Mutations in a minibinder against a bacterial Lin0512 family protein

Target sequence: MKRFVIEMGMGIDQHGQDPTVAAARAVRNAIAHNALPGIWEVARLNHPDEMIVEVQVAVPYADQVRQDEVLAVLPFGQKSLTLETGGMVVQGRAIESLDDRNDEMLIAVAAVTVWVK

Starting binder sequence: RKKILNKYKDKLSKEELIKLAFAIKFFMEKFGGGGAEGKTEEELKKEAKKHAEMFKLDPKLGDAVYEYFKNNTESDLGDLFDELDEILEEKEQ

The predicted pose of the binder on its target:
């Protein structure tokens, strides 16, 4: 297997203080908004599920993350997830109309590594 | 710019919308540059249905994939995923 690309992303959960939401947004940002140039021609894929997709996320409160929900944002590949404590907790302002639990904003970062044959 | 995912947001589940966005992404990455050169409209429509199937969607959603291809370029994919993010956030409430 050869490393085809490493894509990086960031996700924020401002109103719900949910590390799963932040993590999911980071993973989606990493792979969805970035190109996979030459994945068909250079990597010679016949189907997206031939990719091995390694997901690494750093997020505050990592032990509270629902891992299956994070991986669900990628509808392809042979996926794995590694979580670690990291990212940032930034003090924001609680907004009553959005039912904030506190004034914290959670920032997650993700690296998505795609491996091909 | 066209908001293709909004046309389907009440007809498709969150999972199906995610799959559709990625079917579009992979199709655009394959055919959006010079990859469509020499192919007929009917051939591209068949490939669009095949891409929907690869993501375990109804093949008829290939019509959405092809519609996106006709009206957008690969550089528009960021907007597609911003649209997806907005729809998913609405459904989380």
């Amino acid at each position: 297997m050869k490393r085809f690309v490493i894509e990086m992303g960031m996700g924020i959960d401002q109103h719900g203080q949910d590390p799963t939401v932040a993590a999911a947004r980071a993973v989606r940002n990493a792979i969805a908004h970035n190109a996979l140039p030459g994945i068909w021609e250079v990597a010679r894929l016949n189907h997206p599920d031939e990719m091995i997709v390694e997901v690494q996320v750093a997020v505050p409160y990592a032990d509270q993350v629902r891992q299956d929900e994070v991986l669900a944002v990628l509808p392809f590949g042979q996926k794995s997830l590694t979580l670690e404590t990291g990212g940032m907790v930034v003090q924001g302002r609680a907004i009553e109309s959005l039912d904030d639990r506190n004034d914290e904003m959670l920032i997650a970062v993700a690296a998505v590594t795609v491996w091909v044959k | 710019r066209k908001k293709i995912l909004n046309k389907y947001k009440d007809k498709l589940s969150k999972e199906e919308l995610i799959k559709l966005a990625f079917a579009i992404k992979f199709f655009m990455e394959k055919f959006g540059g010079g990859g469509a050169e020499g192919k007929t409209e009917e051939e591209l429509k068949k490939e669009a249905k095949k891409h929907a199937e690869m993501f375990k969607l109804d093949p008829k959603l290939g019509d959405a994939v092809y519609e996106y291809f006709k009206n957008n370029t690969e550089s528009d994919l960021g907007d597609l995923f911003d649209e997806l993010d907005e729809i998913l956030e609405e459904k989380e409430q």

The target site is a largely nonpolar surface formed by Ile31, Ala32, Leu36, Trp40, Pro48, Met51, Val73, Pro75 and Phe76, with Arg25 and Arg28 to one side. The 93-residue binder meets the nonpolar part mainly with its second and third helices, and the arginines with its fifth. All structures and outcomes here are computed, and none has been checked by experiment.

The first mutant combines Phe81 to Met with Glu92 to Asp in the binder's fifth helix, where Phe81 rests on target Ala32 and His33 and Glu92 forms a salt bridge with target Arg25. The predicted consequence for complex formation is negligible, and neither mutation is kept. Methionine retains both contacts, while the shorter aspartate loses the salt bridge, which therefore seems dispensable.

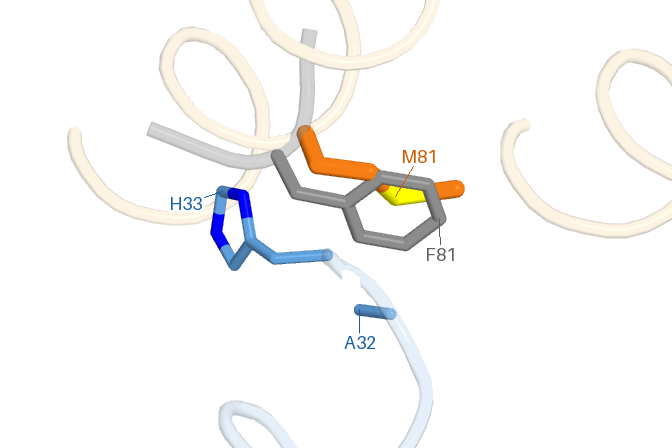
Phe81 to Met beside target Ala32 and His33, with the old side chain gray, the new one orange and target residues blue. Throughout, dashed lines are the polar contacts of just the one model drawn; a bond that most other predictions lack is treated as absent in the text.

In the same helix, binder Glu89, which lies against target Arg25 and pairs with its charge, is changed to Thr. Computed binding is equivalent to that of the starting design, so Glu89 stays. Threonine hardly reaches the arginine, suggesting that this ion pair also contributes little on its own.

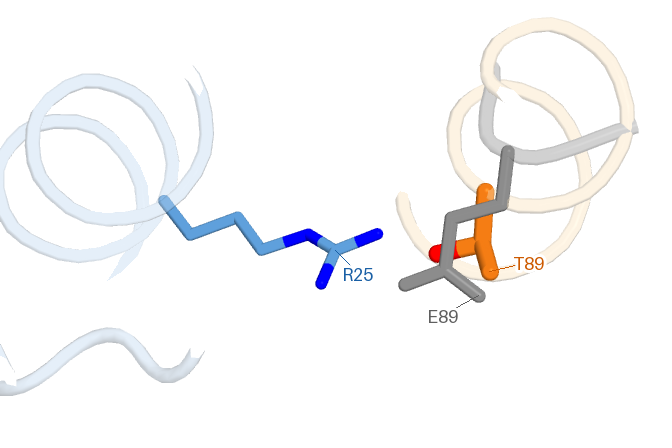
Glu89 to Thr, with target Arg25.

Phe22 to Leu alters a residue in the binder's second helix that sits among target Ile31, Ala32, Pro75 and Phe76. The mutant's affinity is estimated to be lower than that of the starting design, and it is dropped. No reliable placement on the target emerges. Leucine is probably too small to fill this hydrophobic hollow.

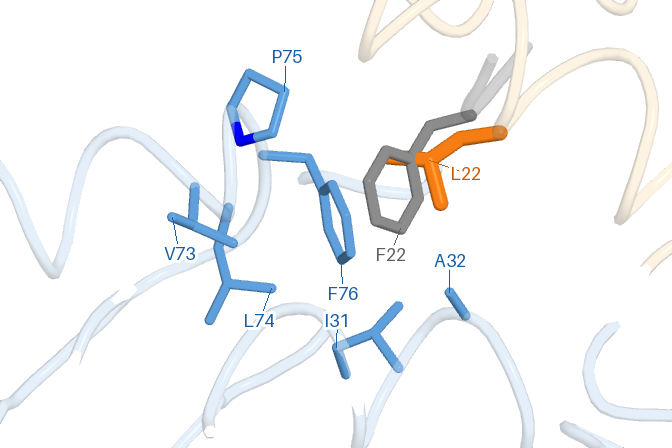
Phe22 to Leu among target Ile31, Ala32, Pro75 and Phe76.

Phe26 to Trp is paired with Phe55 to Asn. Binder Phe26 touches target Leu36, Trp40, Pro48, Met51 and Phe76, and Phe55, in the third helix, covers target Pro48, Pro75 and Phe76. With both in place, the binder is predicted to underperform the starting design, and the pair is discarded. The binding mode becomes uncertain. Crowding by tryptophan or a polar amide on a nonpolar surface could each be responsible.

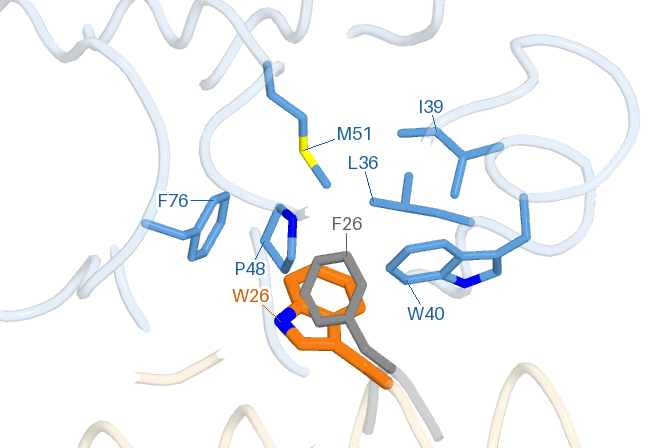
Phe26 to Trp near target Leu36, Trp40, Pro48, Met51 and Phe76.

Next, Glu29 to Ser accompanies Phe55 to Ile, which again removes that ring. Binder Glu29, in the second helix, hydrogen bonds to the backbone of target Leu36. The pair seems to leave predicted affinity where it was, and is not retained. Serine hydrogen bonds to target Trp40 and the backbone of Ala35 and Leu36, while isoleucine touches only Pro75. Position 55 apparently need not be aromatic, although a gain and a loss may cancel here.

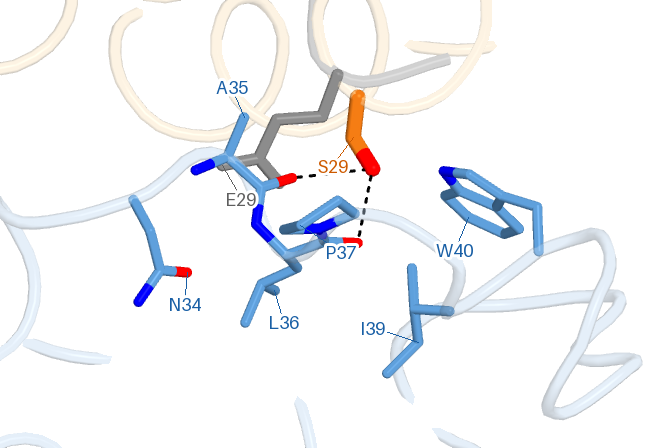
Glu29 to Ser beside target Ala35, Leu36 and Trp40.

Lys25 to Phe replaces a second-helix binder residue that lies against target Leu36 and hydrogen bonds to the backbone of Ile31 and Asn34. The computed verdict is an improved binder, which becomes the best design so far. The ring rests on target Ala35 and Leu36, and binder His51 now reaches target Trp40. Burying nonpolar surface here appears to be worth more than the lysine's hydrogen bonds.

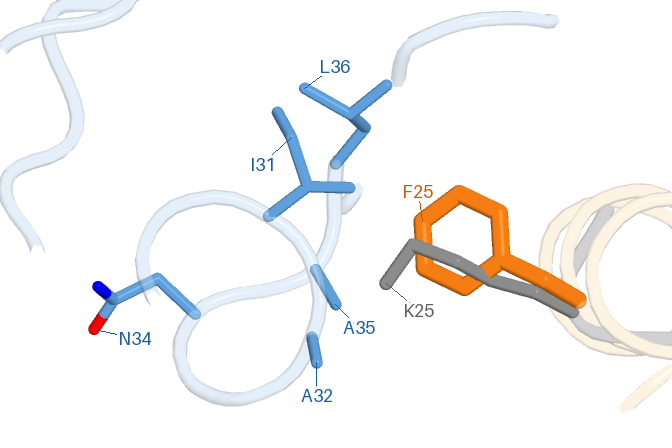
Lys25 to Phe near target Ile31, Asn34, Ala35 and Leu36.

Binder Phe22, now touching target Ile31, Pro75 and Phe76, is changed to Trp. The predicted effect on complex formation is a gain, and the mutation is carried forward. Tryptophan keeps those contacts, adds target Ala32 and Leu74, and hydrogen bonds to the backbone of Val73. The indole likely fills the hollow more completely while its NH finds a partner, consistent with the loss seen for leucine.

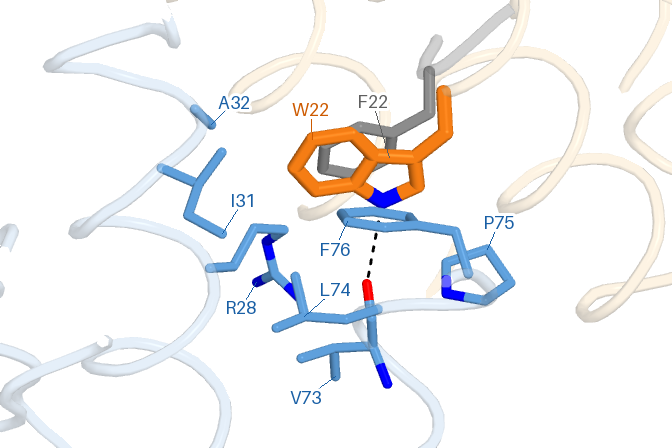
Phe22 to Trp among target Ile31, Ala32, Val73, Leu74, Pro75 and Phe76.

His51 to Phe changes the binder's third-helix contact with target Trp40. Against the best design so far, modelled binding is judged better, and Phe51 is adopted. Its partner is still Trp40, and binder Ile18 picks up a contact with target Val73. A less polar ring is plausibly cheaper to bury against tryptophan.

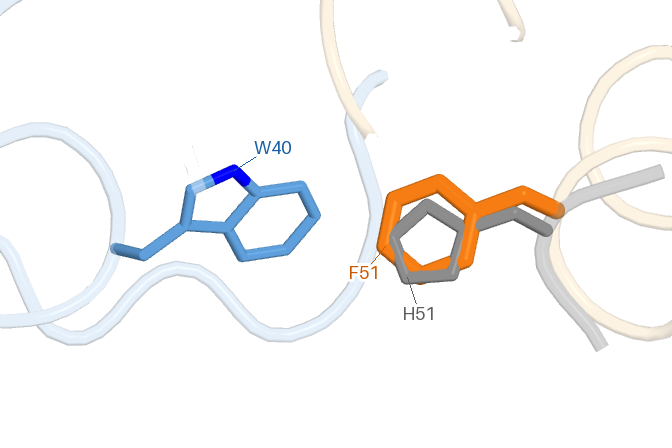
His51 to Phe, with target Trp40.

Binder Glu29, which by now leans on target Leu36 without its hydrogen bond, is changed to Ala. Affinity is estimated to fall below that of the best design so far, so Glu29 remains. Alanine only grazes target Ala35, Trp40 and Glu41, and binder Phe25 loses a contact with target Ile31. Given the earlier tolerance of serine, this position may need either enough length to pack or a group that can hydrogen bond.

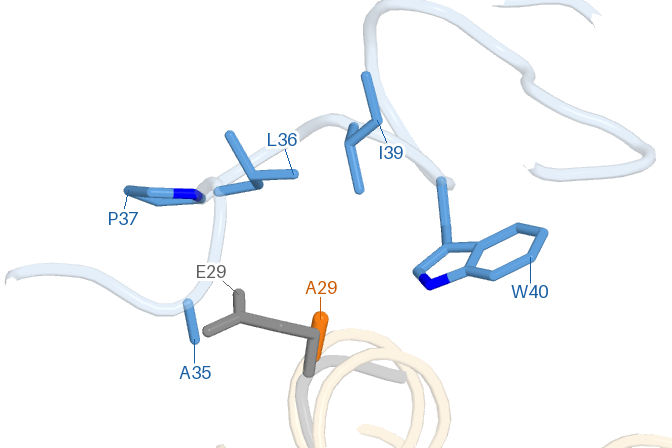
Glu29 to Ala near target Ala35, Leu36 and Trp40.

Phe81 to Tyr adds a hydroxyl to a binder ring that now lies on target Arg28 and Ala32. The mutant is expected to match the best design so far and is not taken up. Tyrosine makes the same contacts, so its hydroxyl seems to be accommodated without contributing.

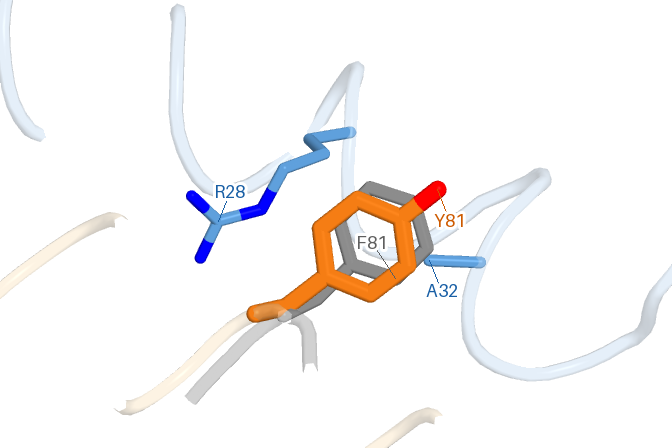
Phe81 to Tyr beside target Arg28 and Ala32.

The same ring is then replaced by Phe81 to Leu, together with Asp82 to Glu at a neighboring binder position that no longer has a stable target contact. The pair leaves predicted affinity much lower and is rejected. Leucine touches target Ala32 but not Arg28, Glu82 touches nothing consistently, and binder Ile18 and Trp22 lose target Val73 and Ala32, respectively. Leucine may lack the reach of the rings or methionine, but the glutamate cannot be ruled out as the cause.

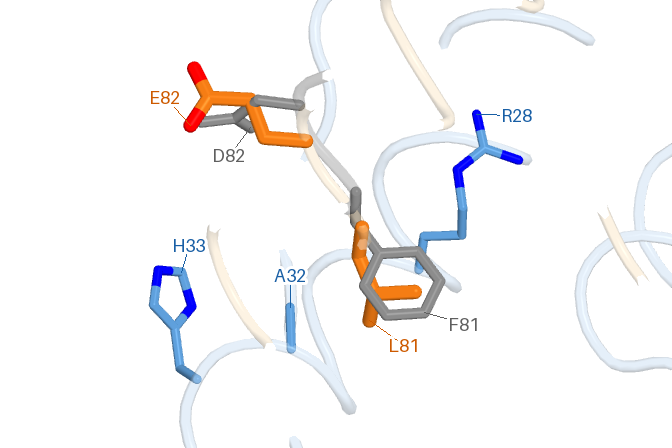
Phe81 to Leu and Asp82 to Glu near target Arg28, Ala32 and His33.

Phe25 to Val shortens the binder side chain spanning target Ile31, Ala35 and Leu36. The prediction is a severely impaired binder, and Phe25 is retained. Valine only brushes Ala35, and binder Trp22 loses target Ala32. Hydrophobicity alone appears insufficient, presumably because the side chain must also bridge the distance to the target.

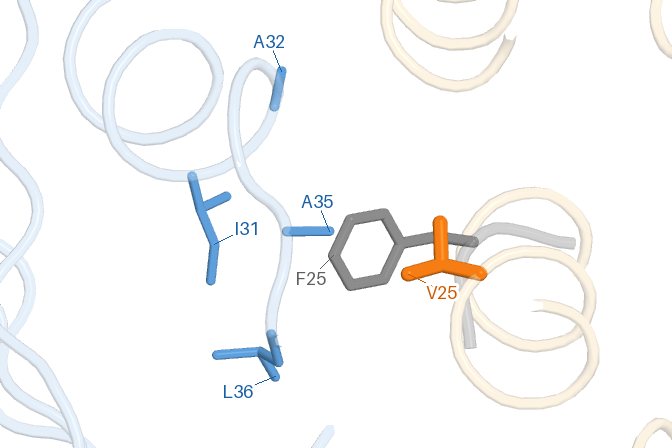
Phe25 to Val near target Ile31, Ala32, Ala35 and Leu36.

Thr73 to Ser falls in a binder loop with no lasting target contact. It makes no appreciable difference to predicted complex formation and is left out. Serine also stays clear of the target, as might be expected of a conservative change away from the interface.

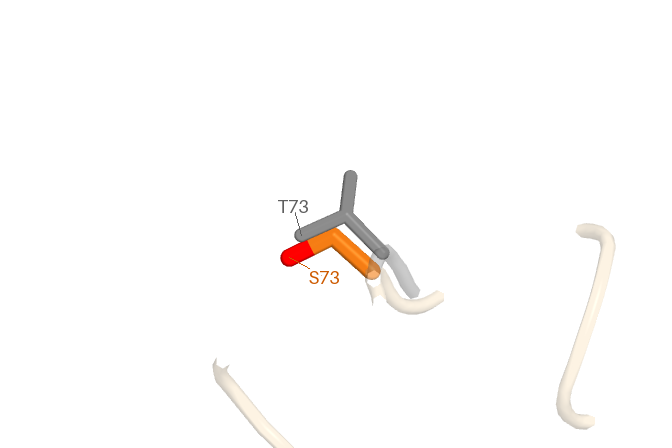
Thr73 to Ser, with no target residue close enough to be drawn.

Phe55 to Leu is combined with Asp82 to Ser. Binder Phe55 covers target Pro48, Pro75 and Phe76, whereas Asp82 has no regular partner. Computed binding is better than that of the best design so far, and both mutations are kept. Leucine touches only Pro75, Ser82 remains free, and binder Met54 gains a contact with target Pro48. The smaller side chain may let the third helix settle, or removing the charge may help; the two cannot be separated.

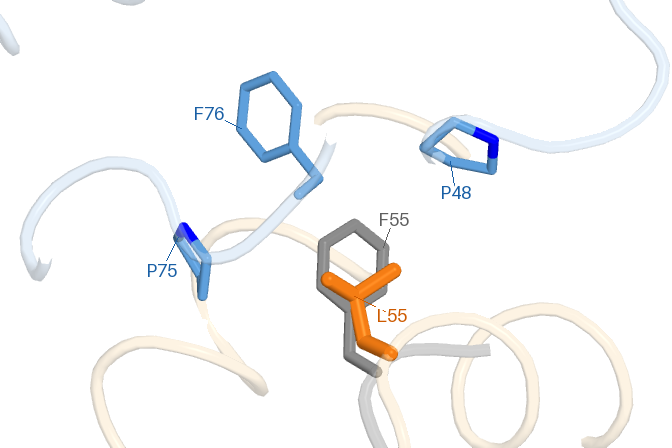
Phe55 to Leu near target Pro48, Pro75 and Phe76.

Binder Leu55, resting on target Pro75, is then changed to Lys. The estimated affinity is far below that of the best design so far, so leucine stays. The complex can no longer be modelled with confidence, probably because a charge is costly to bury on this nonpolar patch.

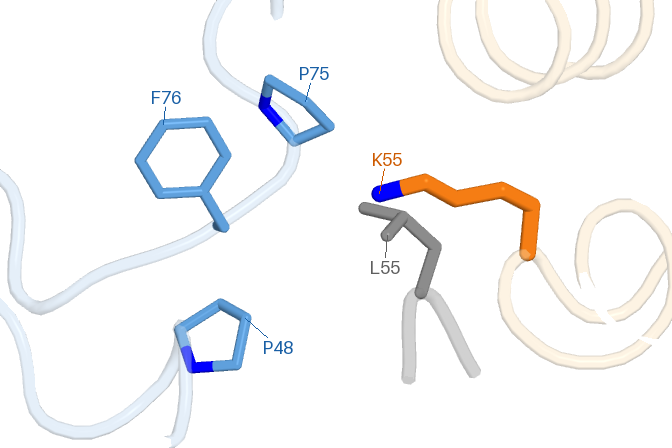
Leu55 to Lys near target Pro48, Pro75 and Phe76.

Ile18 to Leu and Gly34 to Gln lie toward opposite ends of the binder's second helix. Ile18 touches target Val73 and Pro75, and Gly34 makes no persistent contact. With both in place, the binder is predicted to outbind the best design so far, which it replaces. Leucine has the same partners and glutamine has none, so the contacts do not explain the gain. Both new residues generally favor helices more than the old ones, which could contribute.

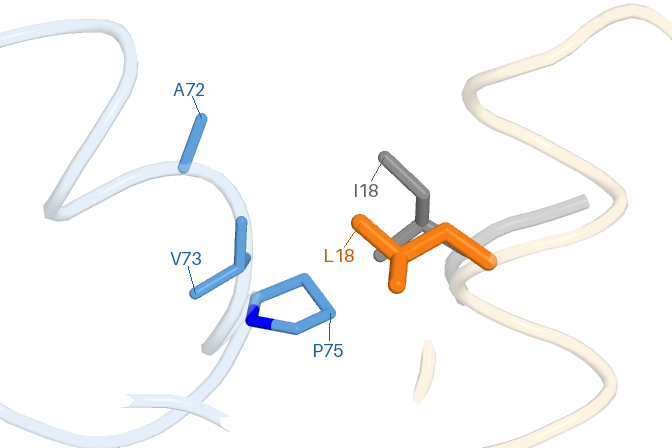
Ile18 to Leu beside target Ala72, Val73 and Pro75.

Leu18 to Phe enlarges that binder contact with target Val73 and Pro75. It leaves modelled affinity much lower and is not kept. The ring abandons both partners for target Arg28, while binder Trp22 loses target Arg28, Ala32 and Leu74. Phenylalanine seems too bulky for the leucine's place and may disturb the neighboring tryptophan.

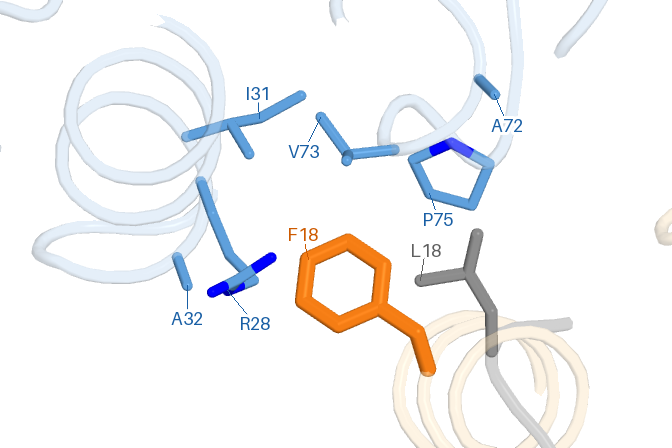
Leu18 to Phe near target Arg28, Ala32, Val73 and Pro75.

The best design overall carries Ile18 to Leu, Phe22 to Trp, Lys25 to Phe, Gly34 to Gln, His51 to Phe, Phe55 to Leu and Asp82 to Ser. It is predicted to bind far better than the starting design, with a confidently modelled interface.

Final binder sequence: RKKILNKYKDKLSKEELLKLAWAIFFFMEKFGGQGAEGKTEEELKKEAKKFAEMLKLDPKLGDAVYEYFKNNTESDLGDLFSELDEILEEKEQ

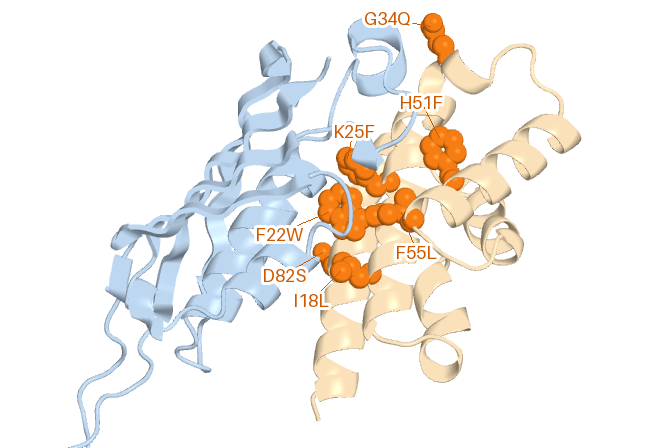
The final complex, with the target pale blue, the binder pale orange and side chains that differ from the start as orange spheres.

For this target, the predictions favor a hydrophobic face built on aromatic residues in the binder's second helix. Trp22 fills the hollow between target Ile31, Leu74, Pro75 and Phe76 and bonds to the Val73 backbone, while Phe25 covers target Ile31, Ala35 and Leu36. Binder Phe26, changed only as part of a pair, lies centrally against target Trp40, which also favors phenylalanine over histidine at binder position 51. Leucines at binder positions 18 and 55 suit the surface around target Pro75, and position 81 accepts Phe or Tyr against target Arg28 and Ala32. The predictions argue against small aliphatic residues at binder positions 22 and 25, phenylalanine at 18, alanine at 29 and lysine at 55. Either salt bridge to target Arg25 can be given up with little predicted cost, so well-fitted nonpolar side chains appear to matter more than those peripheral charges.